User: The target is 8-oxo-dGTP diphosphatase from Clostridiaceae, or possibly one domain of it, and the binder is a nanobody.

Target sequence: MDRLIETIRRSSIQKVAAICYIVKYGKTLMLDRVKEPFSGYLVAPGGKKENNEDILSCIKREMYEETGIDIKEPELKVVTTEIGPDNYNWILYIFICDKFTGEVKESNEGKLVWVDIDRLDEERLNKIDKDLLPYVFSNKKYLIYLSYDEQKNCTIESIEELNL

Starting nanobody: QVQLVESGGGLVQAGGTLKLSCAASGSISNIVMMAWYRQAPGKQRELVASIILGRRISYADSVKGRFTISKDNAENTLYLRMNSLKPEDTAVYYCKALLLRSSKFRNYWGQGTQVTVSS

The two are predicted to dock like this:
């Protein structure tokens, strides 16, 4: 923890992103990516926050842009602080949402597919995305600190429950 | 170890009502989803209704408006109230609990209860 905090303080640039697990009918909407670095992997839709927007506006905009869906009342589940080599410094907001309108449209980022939640840990997700599932799919909210090494291996440095 | 026991199935005339129950026992912490599935002869098992994280409810289009899923947290019992039953609803109905333990999803199923809807 202390070493992670010191690394964060030395970084001059911190980026912010949001993703959302849209859930319906025992399924969640995933993007089967065609672009590197995660070509062939399933990821929850989302993207980088722009300047001059708040995080709720960000996730709503990203969902519409990537999926064609207008989400309502997304629920924050996990906030990560992520550091790694080459000034990798991110905050990721992870939401769940079951209220939405519109129909899924095709994406230039990859193919959108509805995946059974009960098989999500068996799907082609990045290891860290799989390791975070217990914190996303829970009745609690978490702040999670992550570090990456030079081989892009991720370590969960700490997990703190948020009492919101 | 989780055990699920369904009850409430039976024979009913079209347009009738049934209420299915699923009593859950054992180590039931960290439930991600509880759900009802059904399997008609010669068909694959399909999701009928689900509750994700205790409050996020969804239904198959074929039962929306006719079926109601609910859960009694004090008794750890999942319900399915089925109104306006049709012959097409004839199936074995299964209760399912999805738990997340040690970062792995664990599926638990009941033995099923037969629902038969006559014309």
């Amino acid at each position: 923890m202390d070493r992670l905090i010191e690394t964060i303080r030395r970084s001059s640039i911190q980026k912010v992103a949001a993703i959302c697990y849209i859930v319906k009918y025992g399924k969640t909407l995933m993007l089967d990516r065609v672009k590197e670095p995660f070509s062939g992997y399933l990821v929850a839709p989302g993207g980088k926050k722009e300047n001059n927007e708040d995080i709720l506006s960000c996730i709503k905009r990203e969902m519409y842009e990537e999926t064609g869906i207008d989400i309502k009342e997304p629920e924050l589940k996990v906030v990560t602080t992520e550091i790694g080599p080459d000034n990798y410094n991110w905050i990721l907001y992870i939401f769940i949402c079951d209220k939405f309108t519109g129909e899924v449209k095709e994406s230039n980022e990859g193919k959108l597919v509805w995946v059974d939640i009960d098989r999500l840990d068996e799907e082609r997700l990045n290891k860290i995305d799989k390791d975070l599932l217990p914190y996303v799919f829970s009745n609690k909210k978490y702040l999670i600190y992550l570090s990456y090494d030079e081989q892009k291996n991720c370590t969960i440095e700490s997990i703190e429950e948020l009492n919101l | 170890q989780v055990q699920l026991v369904e009850s409430g199935g039976g024979l009913v005339q079209a347009g009738g009502t049934l209420k299915l129950s699923c009593a859950a026992s054992g180590s039931i912490s960290n439930i991600v989803m509880m759900a009802w599935y059904r399997q008609a002869p010669g068909k694959q098992r399909e999701l009928v209704a689900s509750i994700i994280l205790g409050r996020r409810i969804s239904y198959a289009d074929s039962v929306k408006g006719r079926f109601t899923i609910s859960k009694d947290n004090a008794e750890n019992t999942l319900y399915l109230r089925m109104n306006s039953l049709k012959p097409e609803d004839t199936a074995v109905y299964y209760c399912k609990a999805l738990l997340l333990r040690s970062s792995k999803f664990r599926n638990y199923w009941g033995q099923g209860t037969q629902v038969t809807v006559s014309s």

Where does the nanobody sit?

Model: The structures and binding outcomes here all come from computational prediction, not measurement. Numbering is sequential along each chain, with no antibody scheme applied.

The site includes the target's strand residues V23, E75 and I96, loop residues Y25, D98, I117, D118, F137 and S138, and helical residues L120, D121, L133 and P134. The nanobody's CDR2 and nearby framework cover the area around Y25 and E75, CDR1 touches F137, and CDR3 lies across I117 to D121 and the P134 helix. Each round is compared with the parent, the best design so far.

User: Does L100->F, in CDR3, tend to improve or spoil binding?

Model: It is predicted to improve it. The binder's L100 touches the target's L133 and P134, while phenylalanine touches only P134. An aromatic ring can sit well against proline, which may help, though the contacts alone don't explain the gain. This variant becomes the parent.

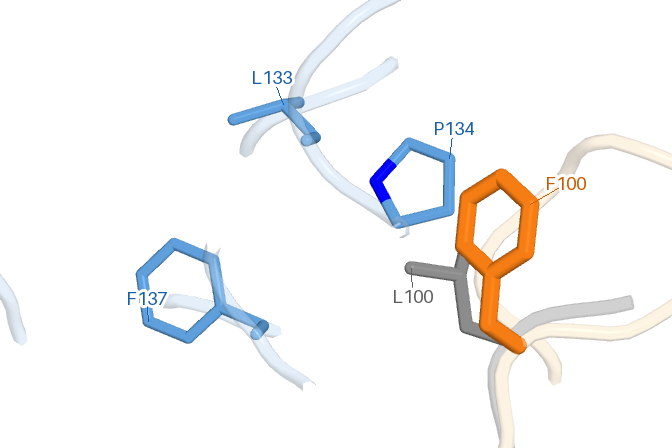
L100->F near the target's L133, P134 and F137, with the old side chain gray, the new one orange and target residues blue. In every panel, a dashed line is a polar contact in that particular model; some don't hold up in repeat predictions, and the text doesn't count them.

User: Does the R56->V variant, in CDR2, outperform the parent?

Model: No, it is predicted to underperform by a wide margin. The binder's R56 forms salt bridges with the target's E75 and D98, and with valine there is no reliable placement of the nanobody. A short, nonpolar side chain can pair with neither acid, which probably explains the loss. R56 stays.

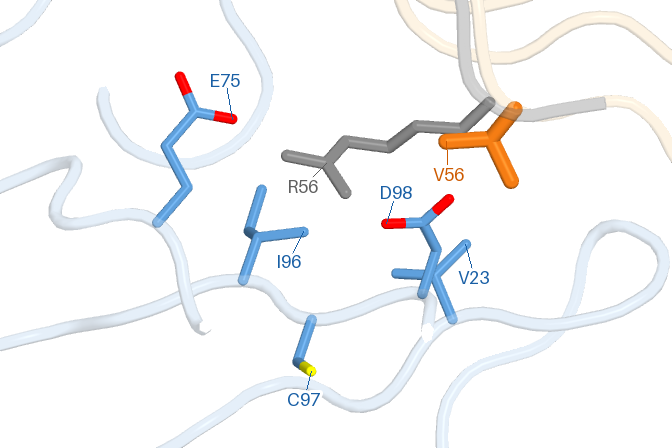
R56->V with the target's V23, E75, I96 and D98.

User: Would L53->M, also in CDR2, strengthen the grip?

Model: No, the predicted grip is much weaker. Like leucine, methionine rests against the target's F137 and S138, and it also reaches I96. However, the binder's neighboring I52 loses contact with the target's V23. The longer chain may nudge the loop out of position, so the parent keeps L53.

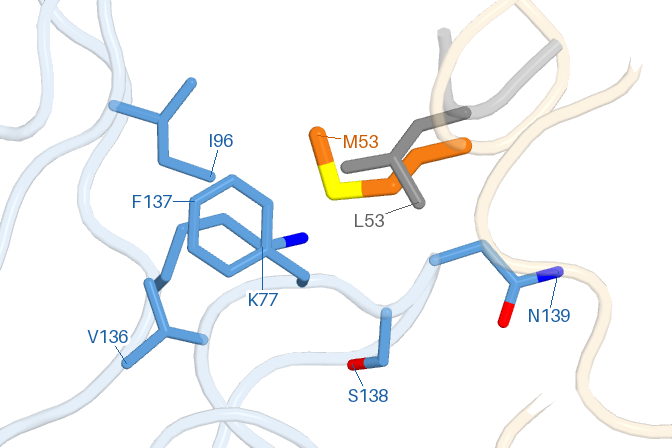
L53->M with the target's I96, F137 and S138.

User: What is the verdict on S58->L, in CDR2: tighter, looser or the same?

Model: Much looser, as modelled. The binder's S58 nestles against the target's Y25 and hydrogen-bonds to its backbone. With leucine, the complex has no dependable arrangement. Leucine lacks the hydroxyl and needs more room, and either could matter so near the target's main chain. Serine is retained.

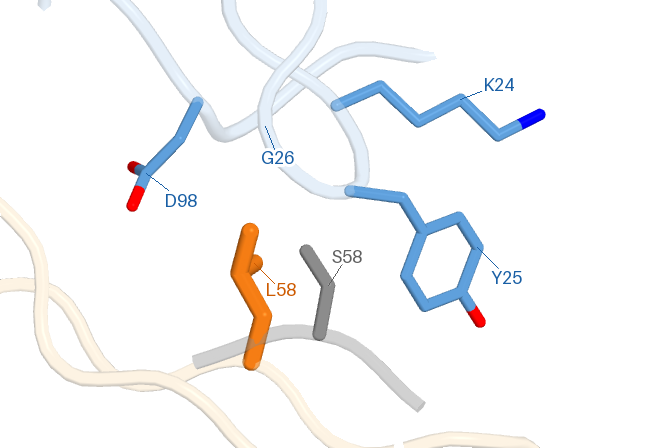
S58->L beside the target's K24, Y25 and G26.

User: Do V32->L in CDR1 and L98->H in CDR3, made together, reduce binding?

Model: Yes, predicted binding falls sharply. In the parent, the binder's V32 touches the target's F137, and the binder's L98 lies against the target's I117 and D118. The variant has no convincing docked position. Extra bulk beside F137 or a polar ring beside I117 could be responsible, but the effects can't be separated. Neither substitution is kept.

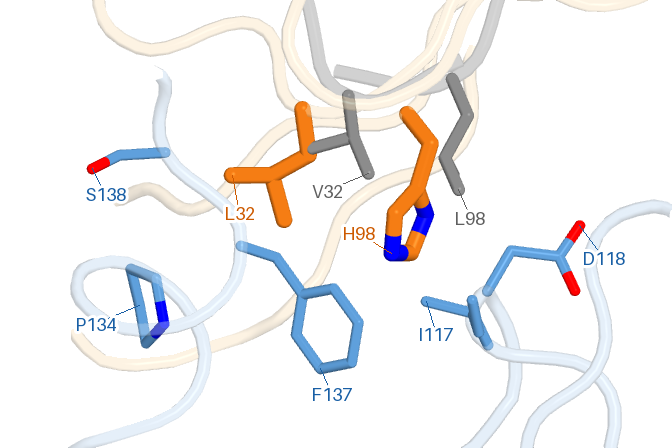
V32->L and L98->H with the target's I117, D118 and F137.

User: Does pairing R55->L in CDR2 with F100->W in CDR3 tend to improve or spoil binding?

Model: It is predicted to spoil it badly. The parent's R55 forms a salt bridge with the target's E75, and its F100 meets the target's P134. With both changed, the nanobody's position becomes uncertain. Leucine removes a charge and tryptophan adds bulk, but this round can't apportion the blame. The parent stands.

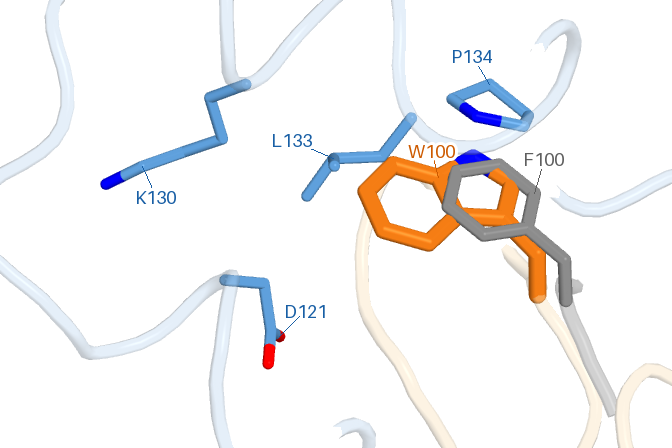
F100->W near the target's L133 and P134.

User: Does a variant with I52->L and R55->K, both in CDR2, outperform the parent?

Model: Yes, it is expected to outperform it. Isoleucine at binder position 52 touches the target's V23, whereas leucine touches both V23 and I117. Lysine preserves arginine's salt bridge to the target's E75. Leucine's different branching may let it span the two hydrophobic residues, but neither substitution can take the credit alone. Both enter the new parent.

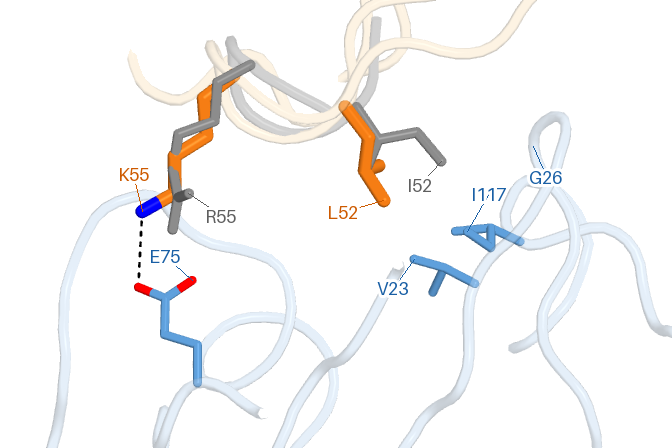
I52->L and R55->K with the target's V23, E75 and I117.

User: Would L52->Q strengthen the grip?

Model: No, the computed grip weakens greatly. The binder's L52 contacts the target's V23 and I117, and glutamine leaves the binding mode unresolved. Those greasy side chains offer an amide no hydrogen-bond partner, so this spot appears to want a hydrocarbon such as leucine or isoleucine. L52 remains.

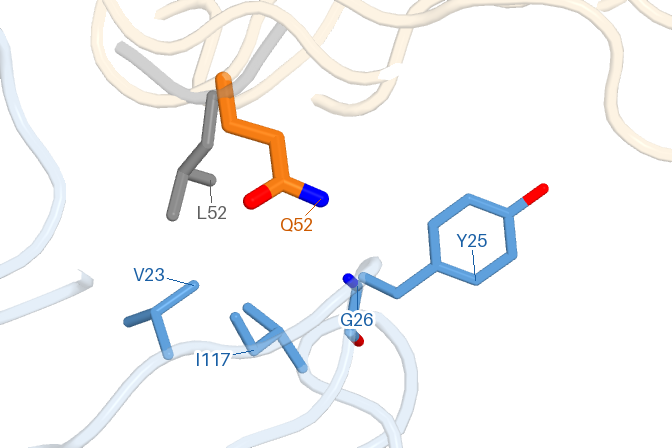
L52->Q facing the target's V23 and I117.

User: And K55->L: tighter, looser or the same?

Model: Far looser, by prediction. Lysine's salt bridge with the target's E75 disappears, and leucine makes no lasting contact with the target. Arginine and lysine both pair with that acid, so positive charge seems to be what binder position 55 needs. This suggests that leucine here could account for the earlier loss alongside F100->W, leaving tryptophan's own effect unknown. K55 is kept.

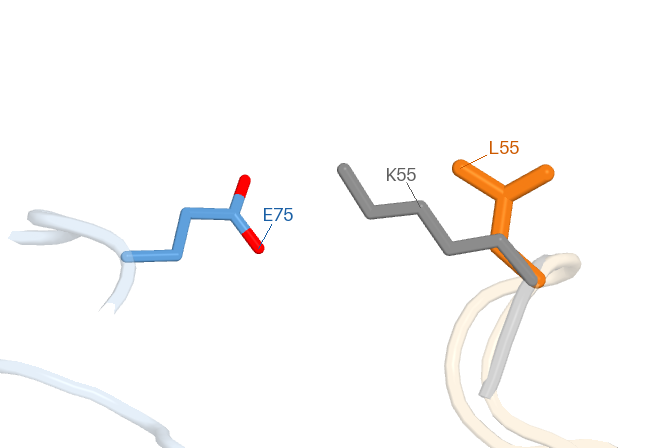
K55->L opposite the target's E75.

User: Does N107->R, in CDR3, reduce binding?

Model: Yes, it reduces predicted binding. The binder's N107 touches and hydrogen-bonds to the target's D118. Arginine still touches D118, bonds to its backbone and adds salt bridges with the target's D121 and E122, while the binder's L98 picks up the target's I117. But the new charge also comes close to the target's R119. That repulsion may outweigh the added contacts. Asparagine stays.

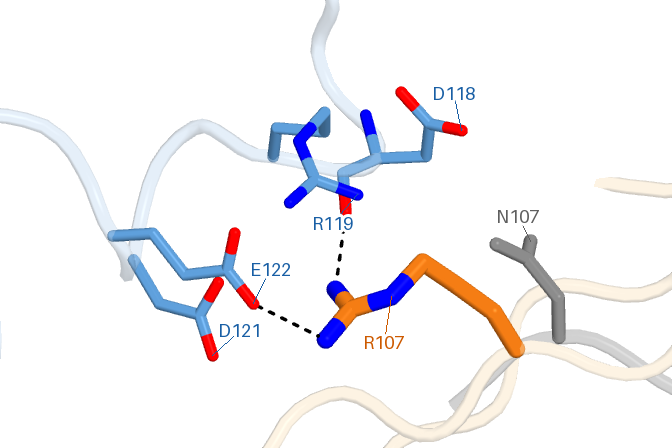
N107->R among the target's D118, R119, D121 and E122.

User: Does R56->S tend to improve or spoil binding?

Model: It tends to spoil it in the predictions. Serine touches and hydrogen-bonds to the target's D98, but gives up arginine's salt bridges to E75 and D98 and its contact with I96. The binder's F105 also loses a backbone hydrogen bond to the target's D121. Together with the valine result, this suggests that a small polar group only partly replaces a long, charged one. R56 is retained.

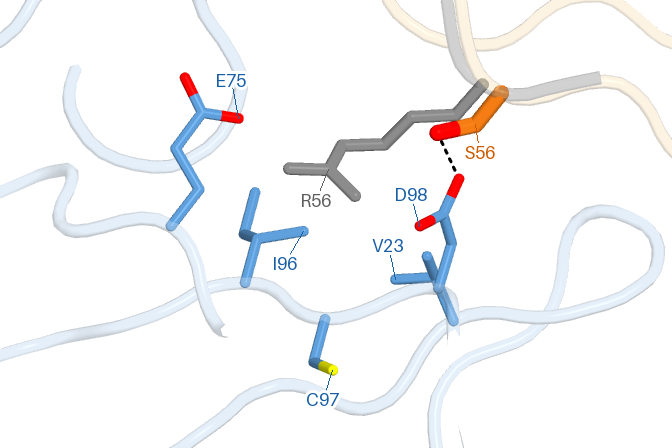
R56->S with the target's E75, I96 and D98.

User: Does the S58->Y variant outperform the parent?

Model: No, it is expected to do far worse. Tyrosine lies against the target's K24 and Y25 but loses serine's hydrogen bond to the Y25 backbone. Hydrogen bonds from the binder's Y59 to that backbone and from its N107 to the target's D118 also go, although its L98 gains contact with the target's I117. Since leucine also fares badly, position 58 probably needs to be small, with a hydroxyl close to the main chain. The parent is unchanged.

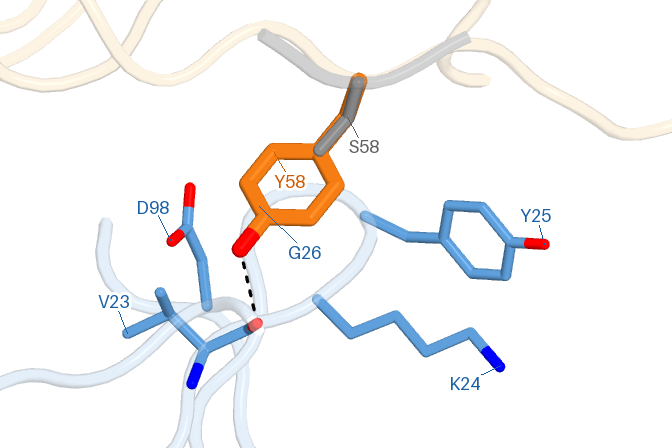
S58->Y beside the target's K24, Y25 and G26.

User: Would F105->L, in CDR3, strengthen the grip?

Model: Yes, it strengthens modelled binding. Phenylalanine contacts the target's D118, D121 and L133, whereas leucine contacts R119, L120 and D121. The backbone hydrogen bond to D121 survives. The binder's L98 also gains the target's I117, and its N107 now bonds to the backbone of the target's D118 in place of its earlier hydrogen bond. Leucine may fit more snugly against this stretch than a flat ring does. This is the new parent.

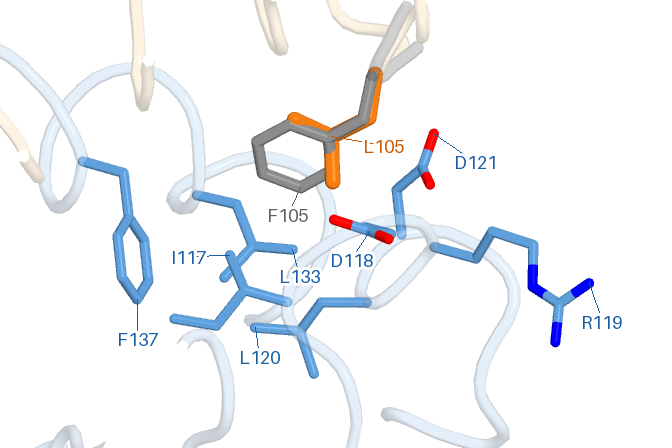
F105->L with the target's D118, R119, L120, D121 and L133.

User: What is the verdict on K96->M with L105->R, both in CDR3: tighter, looser or the same?

Model: The prediction is much looser. The parent's K96 forms a salt bridge with the target's D118, and its L105 sits against the target's R119, L120 and D121. No trustworthy complex emerges for the variant. Methionine removes the charge pair, and arginine could bring a like charge near R119, so either or both may be at fault. Neither is carried forward.

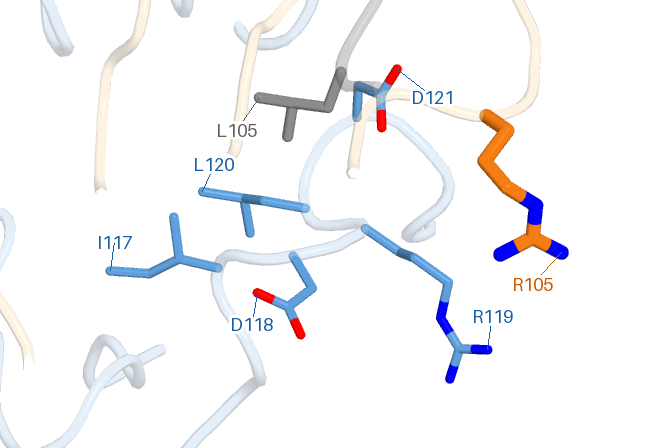
L105->R near the target's R119, L120 and D121, with the variant laid onto the parent's pose.

User: Does L105->A reduce binding?

Model: Yes, computed binding drops. Alanine keeps the backbone hydrogen bond to the target's D121 but loses leucine's packing against R119, L120 and D121. The binder's K96 gains close contact with the target's D118, and its F100 with the target's I117 and F137, apparently without making up the difference. A methyl group seems too small for this spot, so L105 stays.

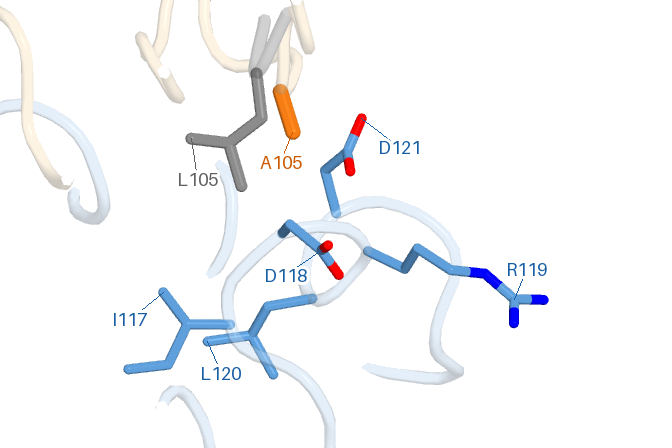
L105->A with the target's R119, L120 and D121.

User: Which design is best overall?

Model: The one carrying I52->L, R55->K, L100->F and F105->L. It is predicted to bind far better than the starting nanobody, and its modelled interface is well defined.

Final nanobody: QVQLVESGGGLVQAGGTLKLSCAASGSISNIVMMAWYRQAPGKQRELVASILLGKRISYADSVKGRFTISKDNAENTLYLRMNSLKPEDTAVYYCKALLFRSSKLRNYWGQGTQVTVSS

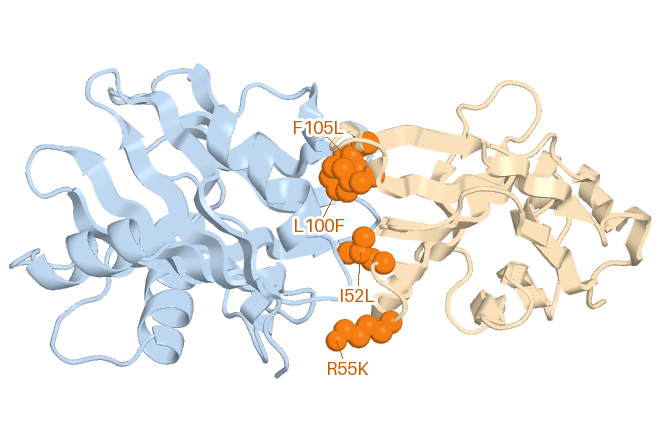
The whole final complex, with the target pale blue, the binder pale orange and the side chains that differ from the start as orange spheres.

User: What does this target want from a binder?

Model: The predictions favor positive charge facing the target's acids, with binder K55 at E75 and R56 at both E75 and D98. The binder's K96 likewise pairs with the target's D118, though it is never changed alone.

They also favor hydrophobic side chains of well-matched shape: binder L52 against the target's V23 and I117, L53 against F137 and S138, F100 against L133 and P134, and L105 against R119 to D121. The binder's V32 and L98 add contacts with the target's F137 and I117, respectively. Compact polar residues suit the target's backbone, with binder S58 bonding at Y25 and N107 at D118.

On the binder, the predictions argue against removing the charge at 55 or 56, enlarging 58, making 52 polar, using methionine at 53, shrinking 105 to alanine, or placing arginine at 107, near the target's R119.